The target, a SIMPL domain-containing protein from Candidatus Methanomassiliicoccus intestinalis: MTKPSIAVKGIGRMSVKPDQIQLNLELKAENKDYSLMMNEANAKLDSLTASLVSAGFSADDLKTGAISIDAKYDYVRKDDGAQIREFTGYVYSQTISVKFPMSLDLLSEAVSSISCSSVSPELSISFMLADRDSIRDDLLKLAAEDARHKAEVITKASGTLLGSVKEISYDIEGCKIHAPANRMVLRSCSSEAMADMTPEEIVVEESVFFVWSLKQPS

The starting minibinder, 64 residues long: MTGKERARKAALEPIRYIVFLAEANGHTVRLSSEQLRAYRDFFEAVRRGEPPDQQAFYDVLAQQ

Predicted structure:
């Protein structure tokens, strides 16, 4: 006969304002001549770097991703009906990124400088938490409190008592960040309504798994 | 407040719309080359002391 126990997953959840911004710029260059493609890519990288430096970043703040160079081909049909593969050029691709503490002023300077460059990159802007580990202790405490509360409610309703802890399991890779609920966003936007907007809080959570023994009521 | 500070605060209006779009899309927004040009046009108008075309800017950025 197995000893009676209860197994519960506790969830700690917090809402936290974003404290970091990440910019990702997609740099692309394409040319049939490999050297001309590389010259364009280097010129674009220099231009984007200069734009970010003019906005207030150090060149050391920029992180360059891996370079991808691919040959491109099209399939074309000749007048005699033959289908051939035709080389159309080389494509260079690279991501440039920078992270900085939450500052809408610095973000504005960066986007303005990038938008005024001749490069015309694609730009991704992310609002995030710089150090999720700094709140992990609070999340773990909340998760443990949640697990115990659930276990006490269930055991009381079941006519038994919560005993001692038998097992605690924590998976560090289980920390999750959730977007706010955003079901409806498409409506008329006025400039006055936008002037007061600030970034919404990010929901972060941790889970801890507990097993308790059960006691008989005394 | 200096004229430089006043111009900087006026330039934050398009950034606040970008923040709104990011929150509607999971705290990330992507700006195409066309949308960056719309941002540039807005910023340049504000910098010159001209009224920017706010509706055209919002319409281009809404193309997510």
């Amino acid at each position: 006969m197995t000893k009676p126990s209860i197994a519960v997953k506790g969830i700690g959840r917090m809402s936290v304002k974003p404290d970091q911004i990440q910019l990702n710029l997609e740099l692309k260059a394409e040319n049939k001549d490999y050297s001309l493609m590389m010259n364009e890519a280097n010129a674009k990288l220099d231009s984007l770097t200069a734009s970010l430096v003019s906005a207030g970043f150090s060149a050391d703040d920029l992180k360059t991703g891996a370079i991808s160079i691919d040959a491109k081909y099209d399939y074309v049909r000749k007048d005699d009906g033959a289908q051939i593969r035709e080389f159309t050029g080389y494509v260079y691709s690279q991501t440039i990124s920078v992270k900085f503490p939450m500052s809408l002023d610095l973000l504005s300077e960066a986007v303005s400088s990038i938008s005024c460059s001749s490069v015309s990159p694609e730009l991704s802007i992310s609002f995030m938490l710089a150090d999720r580990d700094s709140i992990r202790d609070d999340l773990l405490k909340l998760a443990a409190e949640d697990a115990r509360h659930k276990a006490e409610v269930i055991t009381k309703a079941s006519g038994t008592l919560l005993g001692s802890v038998k097992e605690i399991s924590y998976d560090i890779e289980g920390c999750k960040i959730h977007a706010p609920a955003n079901r409806m966003v498409l409506r008329s936007c006025s400039s006055e309504a936008m002037a007061d907007m600030t970034p919404e809080e990010i929901v972060v959570e941790e889970s801890v798994f507990f097993v308790w023994s059960l006691k008989q009521p005394s | 407040m200096t004229g430089k500070e006043r111009a900087r605060k006026a330039a934050l209006e398009p950034i606040r719309y970008i923040v709104f779009l990011a929150e509607a899309n999971g705290h990330t927004v992507r700006l195409s080359s066309e949308q960056l040009r719309a941002y540039r046009d807005f910023f340049e108008a504000v910098r010159r002391g001209e009224p920017p075309d706010q509706q055209a800017f919002y319409d281009v950025l809404a193309q997510q």

The binder's short strand and preceding loop paired with a target strand, through backbone hydrogen bonds from H27, V29 and L31 to target F127, I125 and L123. Both binder helices lay against the target helix spanning L104 to C116, and the first also reached target residues between C189 and E200.

All structures and outcomes here were computed, and none was checked by experiment. Each design made one swap in the reference, the best binder up to that point.

## Design 1: position 20

Swapping F to R at position 20 raised predicted affinity. On the first helix, the phenylalanine had rested against target M194 and M197, whereas the arginine met C189. Binder H27 gained a hydrogen bond to the backbone of target E200, and binder R16 lost one to A195, so the benefit may have been partly indirect. This design became the reference.

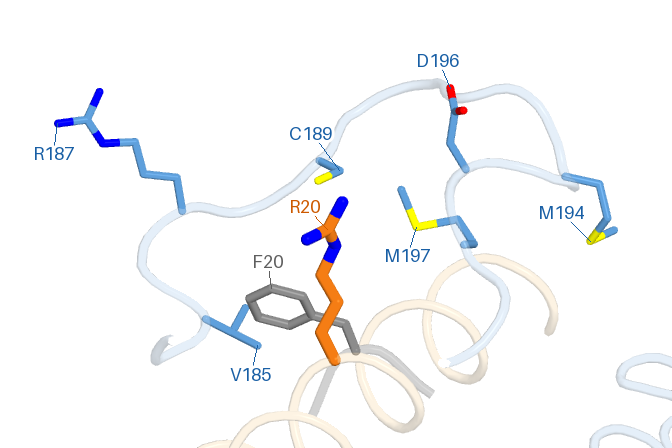
F to R at position 20, with the old side chain gray, the new one orange, and target residues including C189, M194 and M197 blue. The close-ups each come from a single predicted structure, whose polar contacts are dashed; the text follows the consensus of the predictions, so the two can differ.

## Design 2: position 23

E to I at position 23 left predicted affinity about the same, and the reference stood. Isoleucine removed a negative charge on the first helix near target E200, but also a hydrogen bond to that residue's backbone. The two effects may have cancelled.

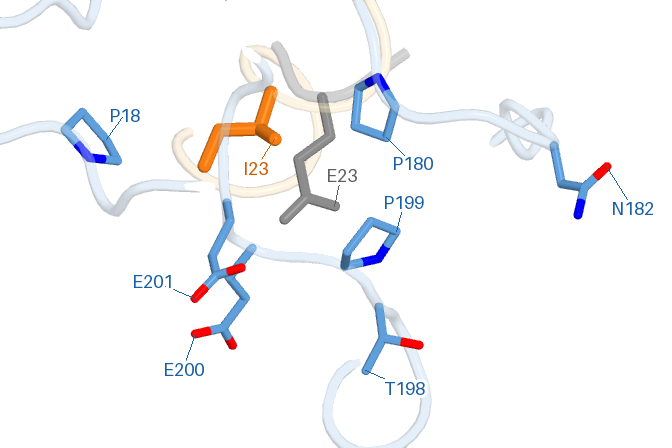
E to I at position 23, with target P180, P199 and E200.

## Design 3: position 18

I to L at position 18 was computed to be neutral and was not kept. This first-helix isoleucine had only grazed target I125. Leucine made fuller contact, but either hydrophobic shape apparently served.

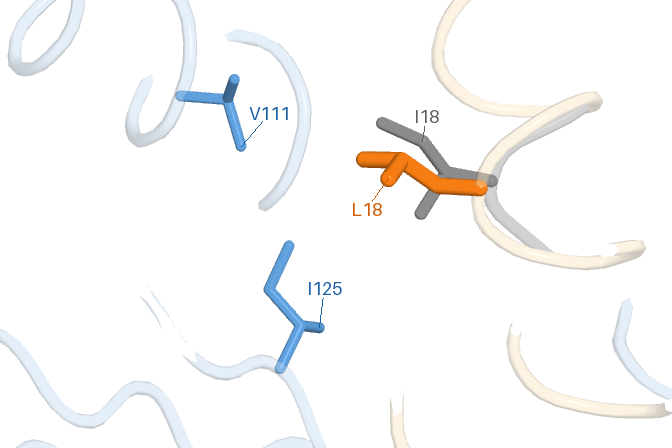
I to L at position 18, with target I125.

## Design 4: position 40

No appreciable predicted change came from R to Y at position 40, so arginine stayed. Both side chains reached from the second helix to target S115 and C116, suggesting that this contact did not need a charge.

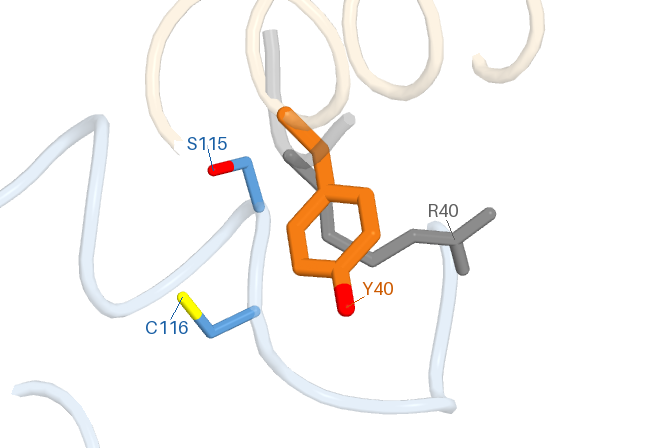
R to Y at position 40, with target S115 and C116.

## Design 5: position 31

L to K at position 31 brought a large predicted loss and was discarded. The strand leucine had engaged target L123 through both backbone and side chain. The variant could not be placed reliably, but a charge would plausibly be costly in this hydrophobic spot.

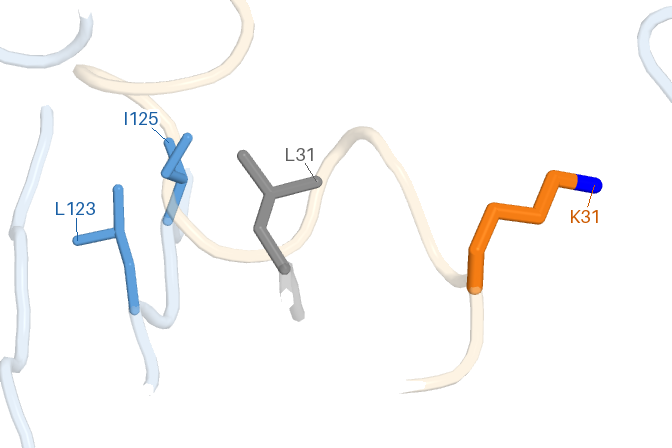
L to K at position 31, overlaid on the reference pose, with target L123 and I125.

## Design 6: position 13

With E to H at position 13, predicted affinity held level, and the reference was retained. The first-helix glutamate had skimmed target S191, while histidine settled against S191 and M194. Elsewhere, binder R8 lost its salt bridge to target E109.

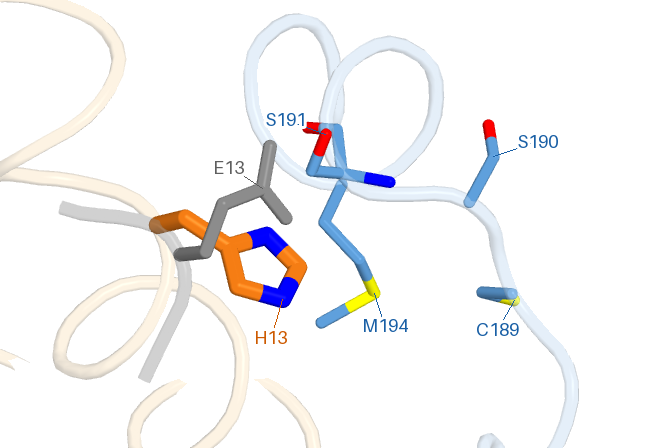
E to H at position 13, with target S191 and M194.

## Design 7: position 29

V to L at position 29 made little predicted difference and was set aside. Leucine lost the side-chain contact with target I125 but kept the backbone hydrogen bond, hinting that strand pairing mattered more here than exact fit.

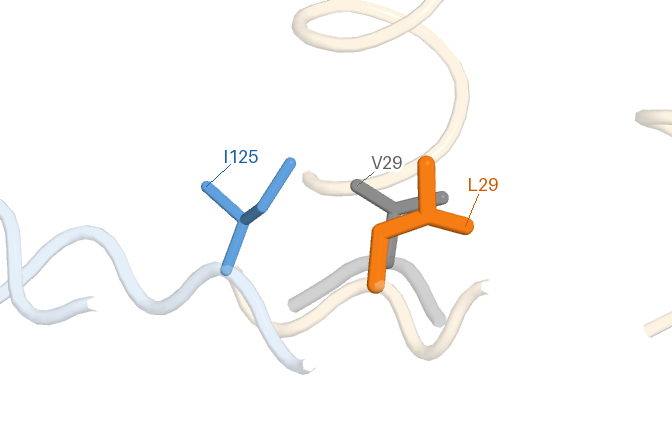
V to L at position 29, with target I125.

## Design 8: position 26

G to I at position 26 was computed to be strongly unfavorable, so glycine remained. It had made only marginal contact with target A179. Isoleucine reached target I177, but neighboring binder H27 lost its hydrogen bond to the E200 backbone. The loop may need a conformation that glycine adopts easily and a branched residue resists.

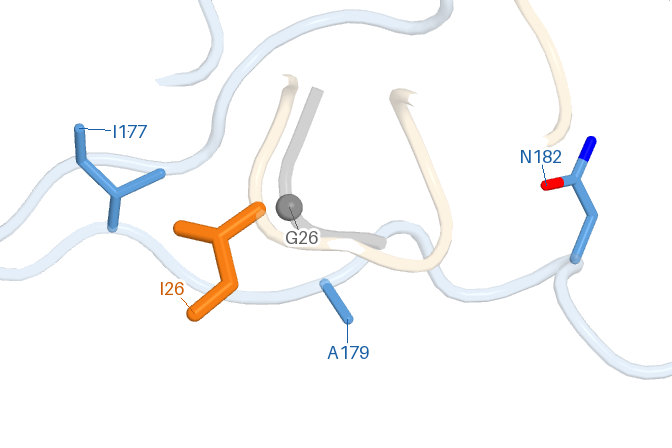
G to I at position 26, with target I177, A179 and N182.

## Design 9: position 39

Predicted affinity hardly moved with Y to L at position 39, which was not adopted. The second-helix tyrosine had covered target V111, S112 and S115, while leucine merely brushed V111 and S115. New contacts, such as binder F43 against V111, may have compensated.

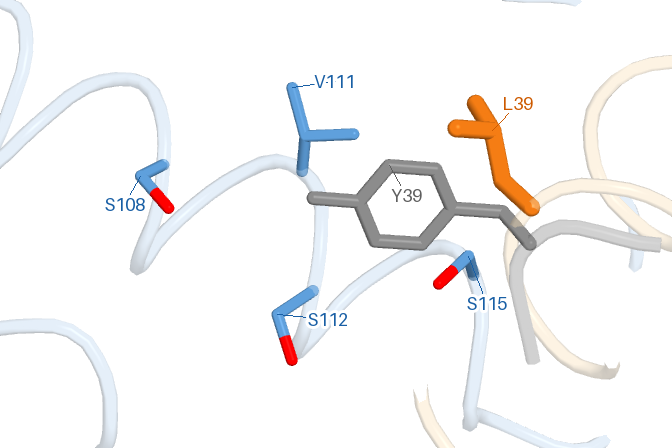
Y to L at position 39, with target V111, S112 and S115.

## Design 10: position 16

R to V at position 16 gave neither a predicted gain nor a loss, leaving the reference in place. Valine preserved the first helix's contact with target M197 and added C189. Binder R20 also formed hydrogen bonds to the backbone of target D196 and T198, without net benefit.

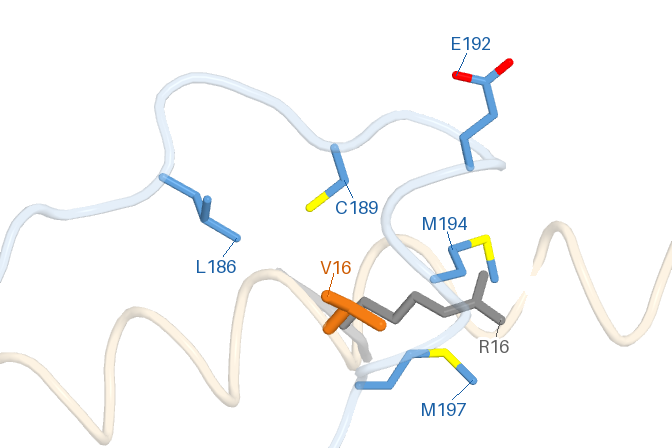
R to V at position 16, with target C189 and M197.

## Design 11: position 39

Predicted affinity was much lower with Y to K at position 39, and the swap was dropped. Like leucine, lysine kept only a trace of tyrosine's contacts with target V111 and S115. Since leucine was tolerated, the likelier cause was a charge beside hydrophobic V111 rather than the missing ring.

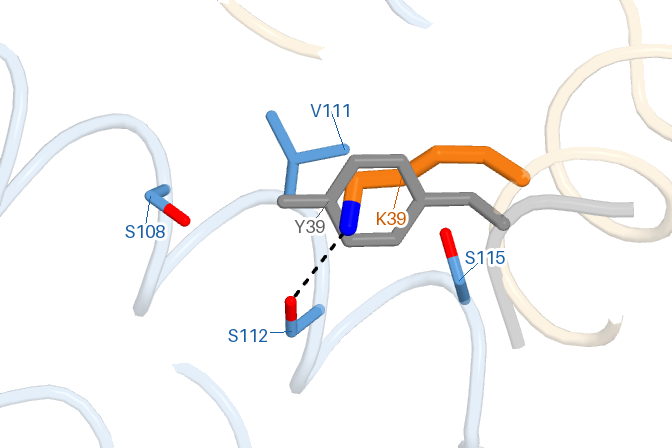
Y to K at position 39, with target V111, S112 and S115.

## Design 12: position 18

I to R at position 18 caused a steep predicted loss and was rejected. Isoleucine and leucine had both sat near target I125, but the arginine variant gave no trustworthy model of the complex. Its long, charged side chain may have disrupted hydrophobic packing at the interface or within the binder.

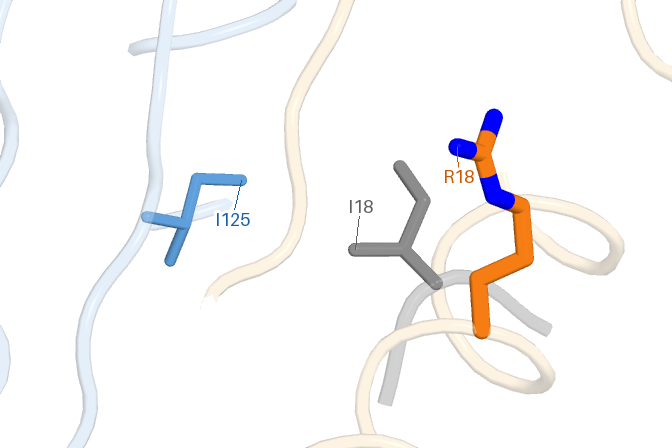
I to R at position 18, with target I125.

## Design 13: position 31

L to F at position 31 was about even in predicted affinity, so leucine stayed. The backbone hydrogen bond to target L123 survived, while the side-chain contact moved from L123 to I125. Set beside the lysine result, this suggested that hydrophobicity counted for more than size.

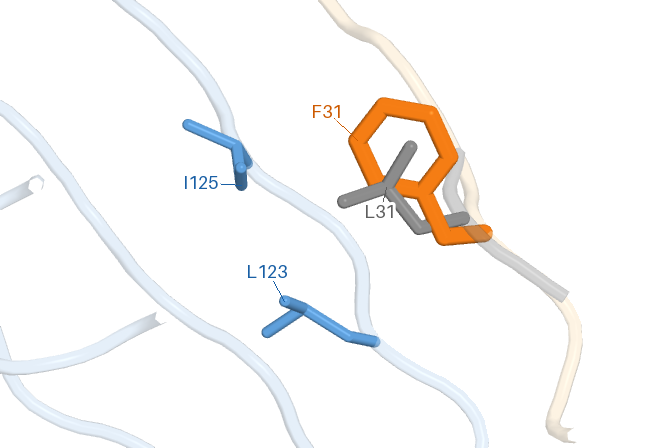
L to F at position 31, with target L123 and I125.

## Design 14: position 16

R to F at position 16 was computed to have little effect and was not carried forward. The ring kept arginine's contact with target M197 and added M194. Charged, branched and aromatic residues had now fared alike here.

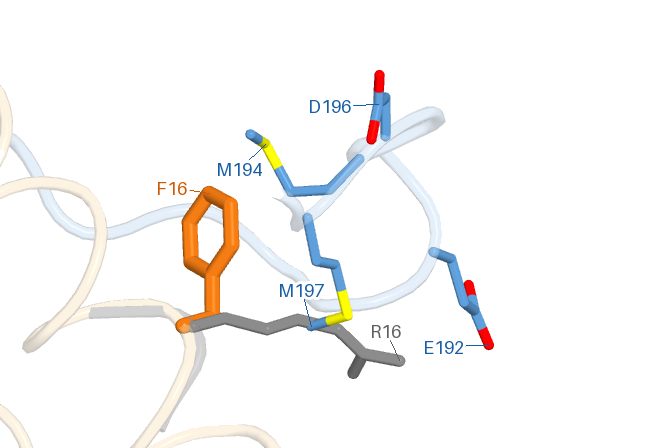
R to F at position 16, with target M194 and M197.

## Design 15: position 24

A to D at position 24 left predicted affinity essentially unchanged, and the reference held. Alanine, late in the first helix, had only just reached target R183. Aspartate grazed R183 and M184 without forming a salt bridge.

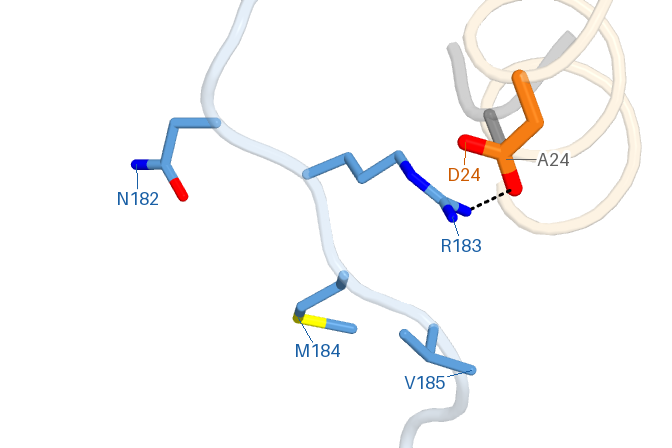
A to D at position 24, with target R183 and M184.

## Design 16: position 8

R to F at position 8 was predicted to be neutral and went no further. Phenylalanine maintained the first helix's contact with target E109 but could not form arginine's salt bridge. That bridge had also vanished in several other neutral designs, so it probably contributed little.

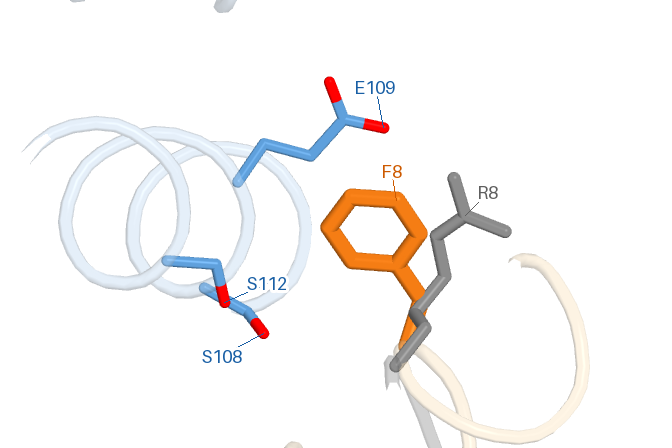
R to F at position 8, with target S108, E109 and S112.

## Design 17: position 19

V to K at position 19 produced a predicted gain and was kept. From the first helix, valine had touched target L104, F127 and P199. Lysine held L104 and F127 and traded P199 for M102, perhaps using its long hydrocarbon stem while leaving the charge exposed. Binder E23 and H27 lost their hydrogen bonds to the backbone of target E200, and H27 found one to that of E201.

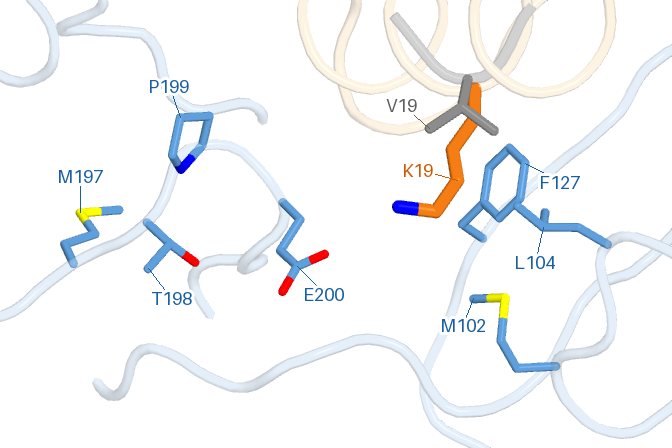
V to K at position 19, with target M102, L104, F127 and P199.

## The final design

The best sequence overall was design 17: MTGKERARKAALEPIRYIKRLAEANGHTVRLSSEQLRAYRDFFEAVRRGEPPDQQAFYDVLAQQ

It carried F to R at position 20 and V to K at position 19. Its predicted affinity was much higher than the starting binder's, and its interface was modelled with confidence.

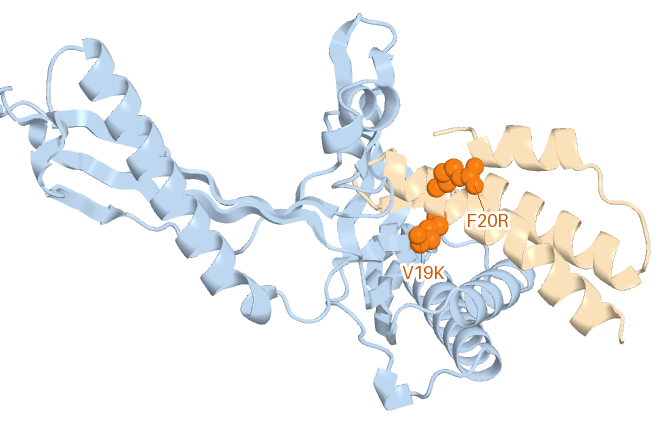
The final complex, with the target pale blue, the binder pale orange, and the changed side chains K19 and R20 as orange spheres.

## What the target wanted

The predictions favored a binder that paired its backbone at positions 27, 29 and 31 with the target strand and surrounded that pairing with nonpolar side chains. Position 31 accepted L or F, position 18 I or L, and position 39 Y or L, while V and L both served at 29. Binder I15, A22, L36 and F43 also lined the interface, though their importance went untested.

On the first helix, the predictions preferred lysine at 19, against target M102, L104 and F127, and arginine at 20. Neither formed a salt bridge with the target, and R20 had no clear target contact in the final model, so charge pairing was not an evident explanation. The swaps tried at 8, 13, 16, 23, 24 and 40 made little difference, even when they added contacts. The changes to avoid, by these predictions, were a positive charge at 18, 31 or 39 and a bulky, branched replacement for the loop glycine at 26.